The target is dynein light chain from an unclassified Amoebophrya.

Target sequence: MASKALPANIKKAMQKALVKTTDMSPEQEQEVVDCIVGVIDKQTGPEGLNIEPAAKAIKDALDKSYGAQWHCIMGKGFSYDVTAQTGSLMFVFYQGEIAVLVFKC

Starting minibinder sequence: MRIPVPKGARVIIRPEEGVLKIYVIEEGEEEPELIAVAIINPSALELVKPPEPEPDYVVITEENFERLKNGEEVEITN

In silico complex, binder last:
């Protein structure tokens, strides 16, 4: 049931992304989620999302913020088995449709 | 890595510089659909024994990983 008093709070509380797995700190997790969502939002046009430039942009942003050797996998859905630097892995779903895996190795 | 695909689909994994592109051609269709990209250094690909096969998944074999690391395109049929 929606509250009449807080419609803006409901929008603010809604997250576009669901973090399925991460070993990042809570602060880094928030920053990386914001980065991923921001890139996808910017790259999504009326015709949809082109996943190749979006994945490249996410990788480039993480390299700039946290040092080199980041990797990004983006697609409709997948499972993975990767060796990642401790504290660098995040598997997240954007709006239930796009899976994103980032990690450093 | 497991890739969920319909039975009868063809999976094409195309290596480019610093990118692996994964396409699916569903049975009865002619046009590939890009379903995933990996921005990953090919030398960082980890060799993993395939998990137990499942009806809706395609698994990349050790041989296919070696071919991808050498820049070869790989096609897998479910």
């Amino acid at each position: 049931m929606a509250s009449k008093a807080l419609p803006a709070n409901i929008k603010k509380a809604m997250q576009k992304a669901l973090v399925k797995t991460t070993d990042m700190s809570p602060e880094q997790e928030q920053e990386v989620v914001d980065c991923i969502v921001g890139v996808i939002d910017k790259q999504t046009g009326p015709e949809g999302l082109n996943i190749e430039p979006a994945a490249k942009a996410i990788k480039d942003a993480l390299d700039k913020s946290y040092g080199a050797q980041w990797h990004c996998i983006m697609g409709k859905g997948f499972s993975y088995d990767v060796t990642a630097q401790t504290g660098s892995l995040m598997f997240v779903f954007y709006q239930g449709e796009i899976a994103v895996l980032v990690f450093k190795c | 890595m497991r890739i969920p695909v319909p039975k009868g689909a063809r999976v094409i994994i195309r290596p480019e510089e610093g990118v692996l592109k994964i396409y699916v051609i569903e049975e009865g269709e002619e046009e590939p659909e890009l379903i995933a990209v990996a921005i990953i250094n090919p030398s960082a690909l980890e060799l993993v024994k395939p998990p137990e096969p499942e009806p809706d998944y395609v698994v990349i074999t050790e041989e296919n990983f070696e071919r991808l690391k050498n820049g070869e395109e790989v096609e897998i049929t479910n």

Nothing here is measured in an experiment; all structures and binding effects are computed predictions.

## Design 1

True or false: E16M/V37L/E46I would boost the binder's affinity for the target.

Prediction: False; affinity goes down. In the starting binder, strand residue V37 rests against target I51 and E52 and shares a backbone hydrogen bond with target M74. E16 lies near the like-charged target E52, and helix residue E46 grazes target T83. The variant has no reliable pose, so crowding by leucine is only a guess. The starting binder remains the parent sequence.

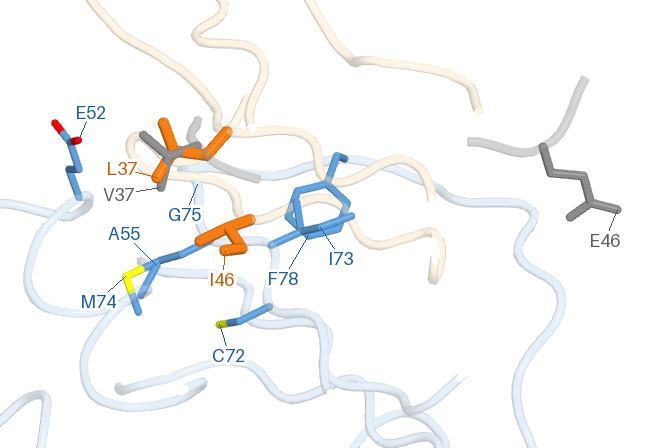
V37L and E46I laid onto the parent's pose near target E52 and M74, with old side chains gray, new ones orange and target residues blue. Only one of the repeated predictions is pictured each time, with dashes for its possible hydrogen bonds; a bond that most other predictions lack is treated as absent in the text.

## Design 2

What does I40F/A44P do to the strength of the complex?

Prediction: Weakens it. The binder's loop residue I40 leans on target H71, while helix residue A44 brushes target H71 and C105. A bulky ring or a helix-straining proline could disturb this region, but no dependable pose emerges to show which. Neither is kept.

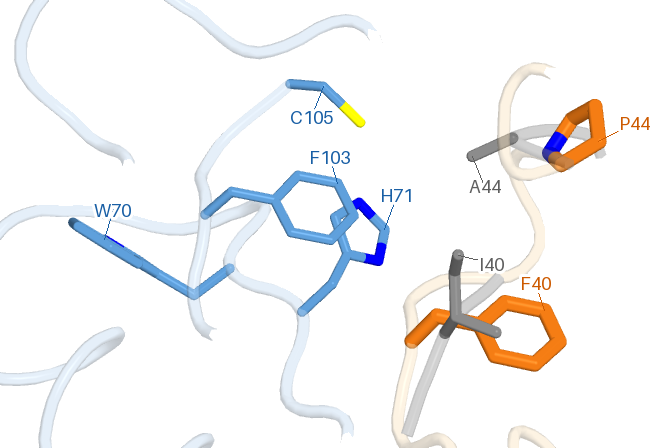
I40F and A44P near target H71 and C105.

## Design 3

Does A36I make the binder stick better to the target?

Prediction: No, binding stays roughly where it was. On the binder's contact strand, A36 only skims target I51, M74 and G75. The larger isoleucine settles against target G75 and F78, and neighbouring I35 gains contact with target K76. The extra packing brings no clear benefit, so the parent sequence stands.

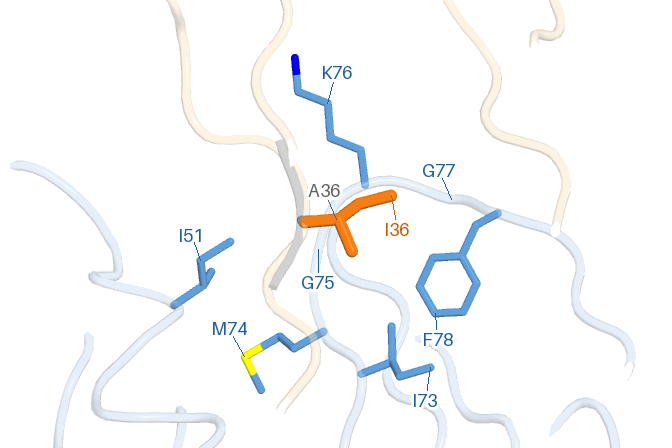
A36I beside target G75 and F78.

## Design 4

How would you describe the impact of E30T/A36I/Y57F on binding?

Prediction: Positive, most likely. Binder I36 again reaches target F78, and I35 meets target K76. Loop position 30 and strand position 57 make no lasting target contact before or after. Since A36I alone is neutral, the other swaps probably contribute, though the contacts do not show how. This becomes the parent sequence.

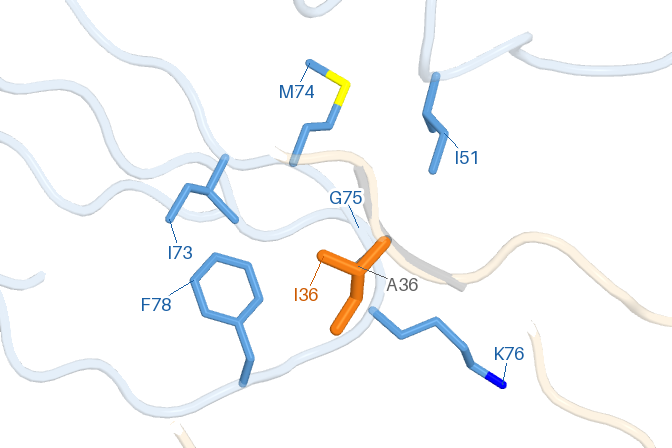
A36I near target I73 and F78.

## Design 5

Is V19R/V24R favourable or unfavourable for binding?

Prediction: Favourable. Both swaps lie on one binder strand. V19 hardly reaches target K56, whereas R19 forms a salt bridge with target E52. Position 24 goes from no stable contact to an arginine near the similarly positive target K76. The bridge plausibly outweighs that repulsion, although neither swap is tested alone. Both join the parent sequence.

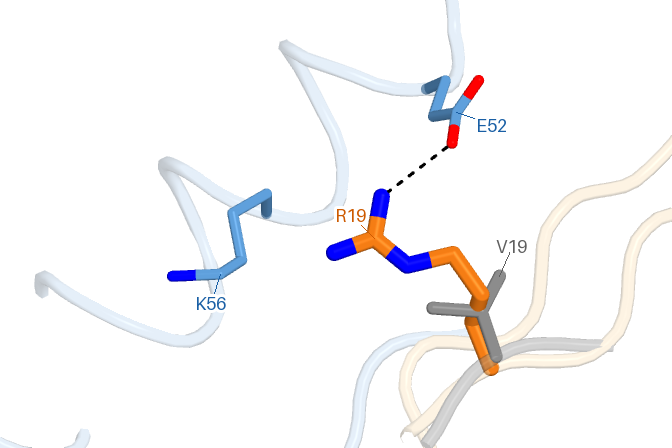
V19R with target E52 and K56.

## Design 6

Up, down or flat: how does M1Y/A38P affect binding?

Prediction: Down, sharply. The binder's terminal M1 lies against target F78, and A38, within the contact strand, against target I73. The variant cannot be placed with confidence. Proline lacks a backbone NH and fits poorly in paired strands, making it a suspect, but tyrosine may share the blame. Both are dropped.

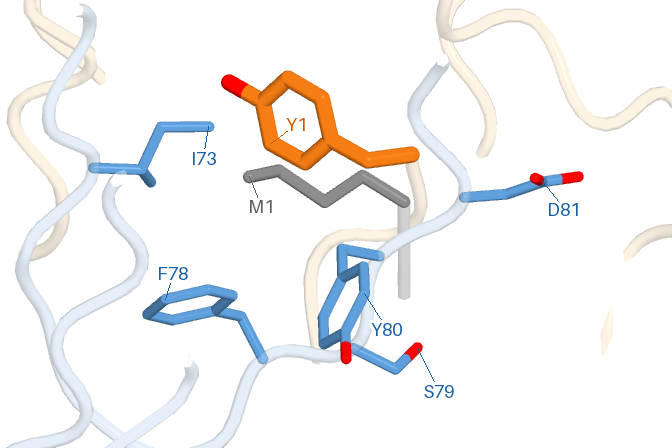
M1Y near target F78 and Y80.

## Design 7

True or false: K21Y/V37N would boost the binder's affinity.

Prediction: False; affinity falls steeply. Binder strand residue K21 lies along target E52 and forms a salt bridge with it, while V37 covers target I51 and E52. The swaps remove a positive charge and make a hydrophobic contact polar. Either could explain why no convincing pose is found. The parent sequence stands.

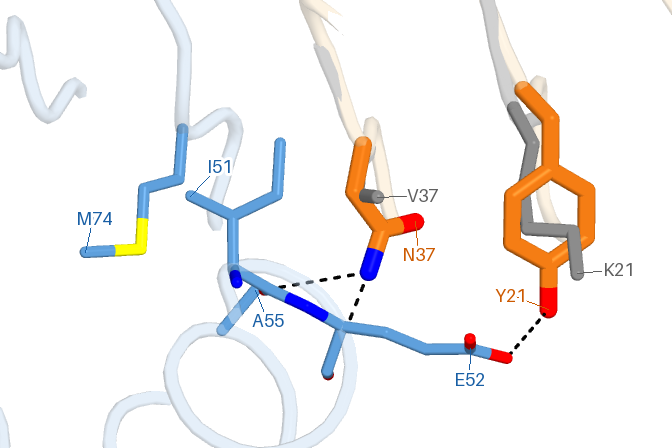
V37N and K21Y near target I51 and E52.

## Design 8

What does R19N/I39Q/P51H do to the strength of the complex?

Prediction: Weakens it. Binder N19 merely brushes target E52, where arginine made a salt bridge. On the contact strand, Q39 keeps isoleucine's backbone bond to target C72 and contacts with target A55 and K56, but trades packing on target K59 for C72. Loop position 51 grazes target D81 either way. The lost bridge is a plausible cause, and the design is set aside.

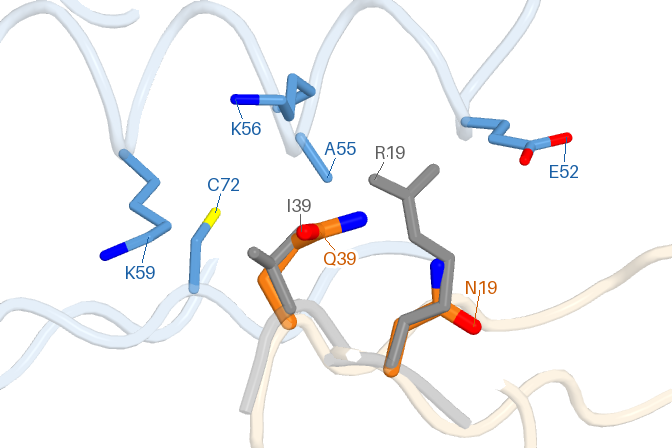
I39Q and R19N near target E52, A55, K56 and K59.

## Design 9

Does R2A/E33D/I36V make the binder stick better?

Prediction: No, it makes binding worse. Binder strand position 2 keeps its backbone bond to target S79, and D33, on the contact strand, keeps the salt bridge to target K76. V36 still touches target F78 but no longer G75, while F57 picks up target F78. Shorter side chains may fit less snugly, though the contacts change little. None is kept.

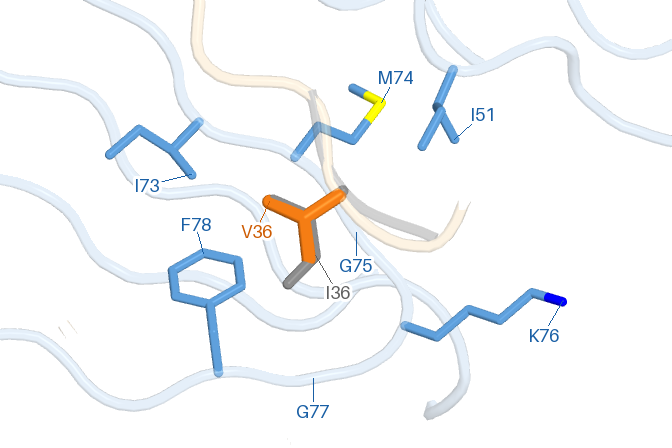
I36V beside target G75 and F78.

## Design 10

How would you describe the impact of K21F/R24E/I36H on binding?

Prediction: Strongly negative, most likely. Binder E24 could in principle attract target K76, which arginine repels. However, F21 cannot replace lysine's bridge to target E52, and H36 puts a polar ring where isoleucine meets target G75 and F78. With no trustworthy pose, these effects cannot be separated. The parent sequence is unchanged.

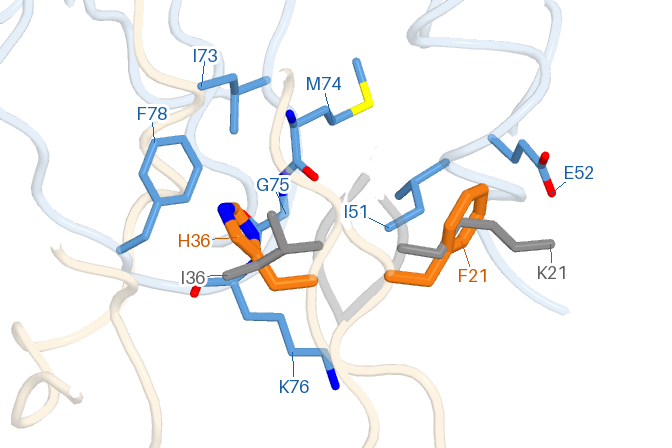
I36H and K21F laid onto the parent's pose near target E52, G75 and F78.

## Design 11

Is E16Y favourable or unfavourable for binding?

Prediction: Unfavourable. Binder strand residue E16 sits near the negative target E52, and tyrosine makes no steady target contact. Binder R24 also ceases to lie near target K76. Relieving two like-charge pairings would ordinarily help, so the contacts do not explain the loss. E16 stays.

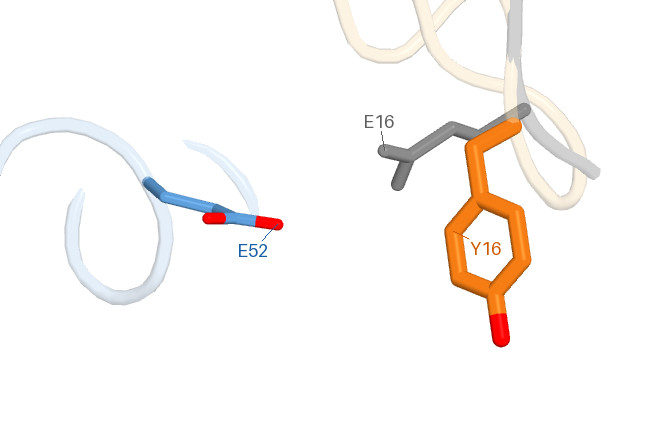
E16Y near target E52.

## Design 12

Up, down or flat: how does E33L/F57Y affect binding?

Prediction: Down. Binder L33 gives up glutamate's salt bridge to target K76, and I35 loses its packing there too. Position 57, grazing target G77 as phenylalanine, also skims target S79 as tyrosine. Binder V48 gains target F103, but the weaker hold on target K76 may matter more. Neither swap is kept.

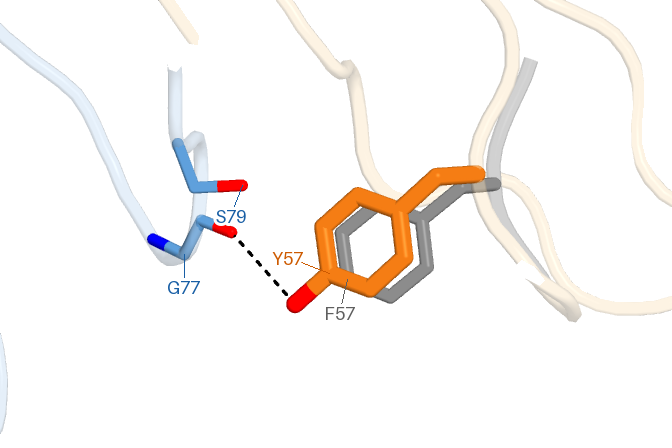
F57Y near target G77 and S79.

## Design 13

True or false: R2S/I39Y would boost the binder's affinity.

Prediction: False; affinity stays about level. Binder S2 preserves the backbone bond to target S79. Y39 retains isoleucine's packing on target A55, K56 and K59 and its backbone bond to target C72, adding a hydrogen bond to the backbone of target E52. Both positions seem tolerant, unless the effects cancel. The parent sequence stands.

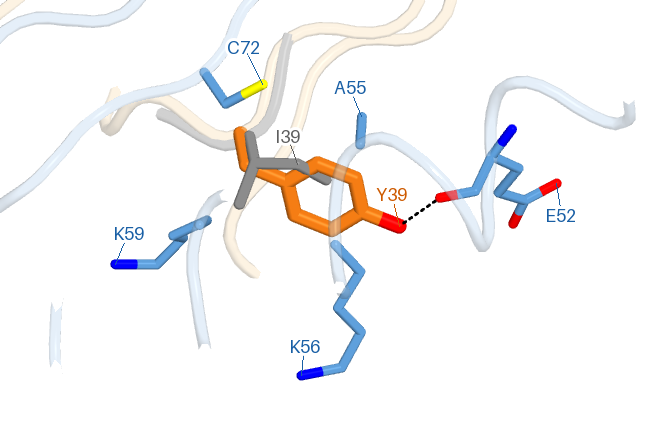
I39Y with target E52, A55, K56 and K59.

## Design 14

What does E33I/L45A do to the strength of the complex?

Prediction: Weakens it. Binder I33 loses the bridge to target K76. Helix position 45 goes from no steady contact to brushing target C105, and binder V48 gains a backbone bond to target D81. This second setback with a hydrophobic residue at 33 suggests that the charge matters. Both swaps are dropped.

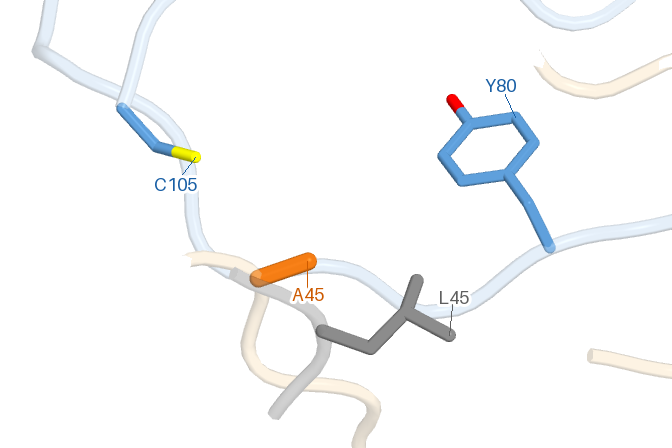
L45A near target Y80 and C105.

## Design 15

Does K21M/F57M make the binder stick better?

Prediction: No, it makes binding worse. Binder M21 lies against target E52 as lysine does, but cannot form the salt bridge. M57 only skims target G77 and S79, where phenylalanine skimmed G77. Shape without charge seems insufficient at 21, though losing the ring at 57 may contribute. The parent sequence holds.

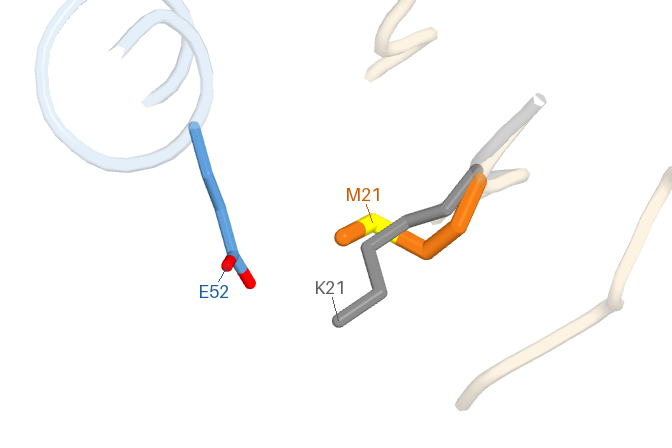
K21M beside target E52.

## Design 16

How would you describe the impact of N41P/P51L on binding?

Prediction: Strongly positive, most likely. Both binder loop positions turn glancing contacts into real packing. P41 rests on target H71, which asparagine hardly reached. L51 spreads across target S79, Y80 and D81, where proline only grazed D81. Binder R2 also gains packing on target S79. Added nonpolar contact, and perhaps a stiffer loop at 41, could explain the gain. The pair enters the parent sequence.

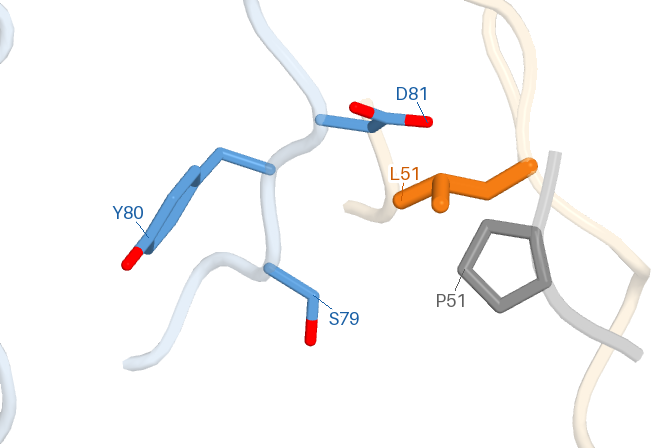
P51L against target S79, Y80 and D81.

## Design 17

Is V59S favourable or unfavourable for binding?

Prediction: Favourable. Neither valine nor serine at this binder strand position makes lasting contact with the target. Binder P4 gains packing on target K76, hinting at an indirect adjustment, but the mechanism is unclear. S59 joins the parent sequence.

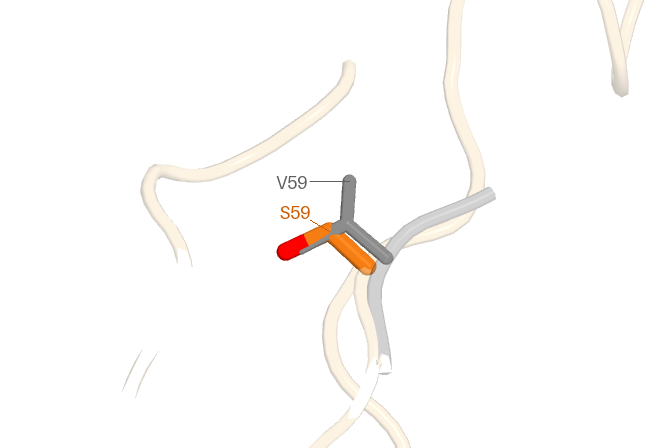
V59S, with no target residue close enough to be drawn.

## Design 18

Up, down or flat: how does V37Y/I39V affect binding?

Prediction: Down, sharply. Binder Y37 adds target A55 to valine's contacts, V39 keeps those of isoleucine, and both backbone bonds survive. Yet binder R19 loses its bridge to target E52, and K21 its packing there. The large ring may disrupt this charged cluster, although I39V is not tested separately. Neither is kept.

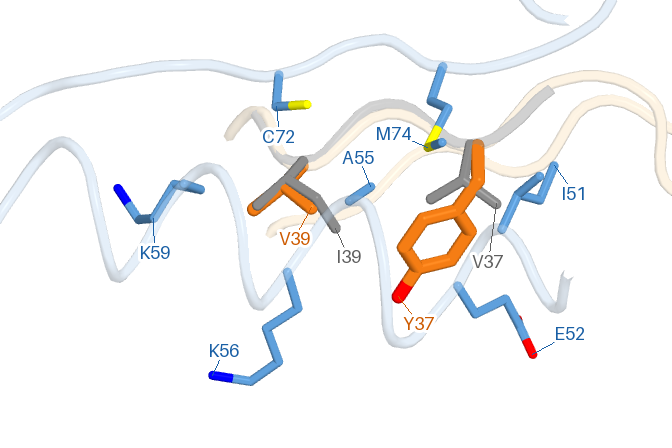
V37Y and I39V near target I51, E52 and A55.

## What the target wants

The best binder is design 17, carrying V19R/V24R/E30T/A36I/N41P/P51L/Y57F/V59S. It has a confidently modelled interface and is predicted to bind far better than the starting binder.

Final sequence: MRIPVPKGARVIIRPEEGRLKIYRIEEGETEPELIIVAIIPPSALELVKPLEPEPDFVSITEENFERLKNGEEVEITN

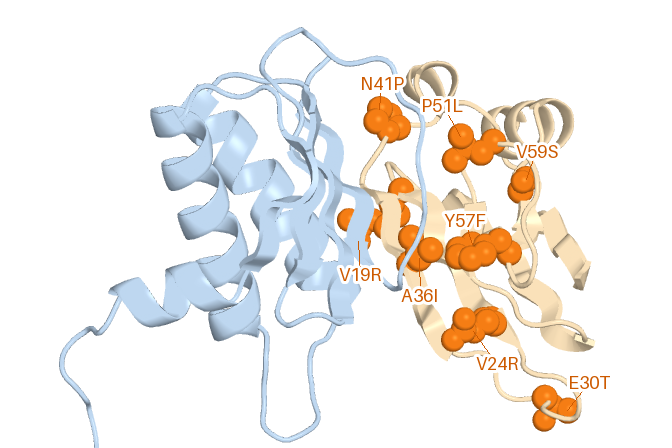
The final complex, with the target pale blue, the binder pale orange and the changed side chains as orange spheres.

The predictions favour a binder strand whose I35, V37 and I39 pair through the backbone with target K76, M74 and C72. Compact, nonpolar V37 suits target I51 and E52: every design with leucine, asparagine or tyrosine there fares worse, though always alongside other swaps. Isoleucine at 36 covers target G75 and F78, while 39 appears to accept isoleucine or tyrosine against the target helix.

Around that strand, they favour positive side chains at binder 19 and 21 for target E52, and an acidic one at 33 for target K76. Nonpolar P41 and L51 together supply the largest predicted gain, against target H71 and S79 to D81. In the final model, binder L47 and K49 add backbone bonds to target T83 and D81.

The predictions argue against removing those salt bridges, putting proline within the contact strand, or enlarging position 37. They also caution against judging by contacts alone, since removing E16's apparent repulsion hurts, while V59S helps without touching the target.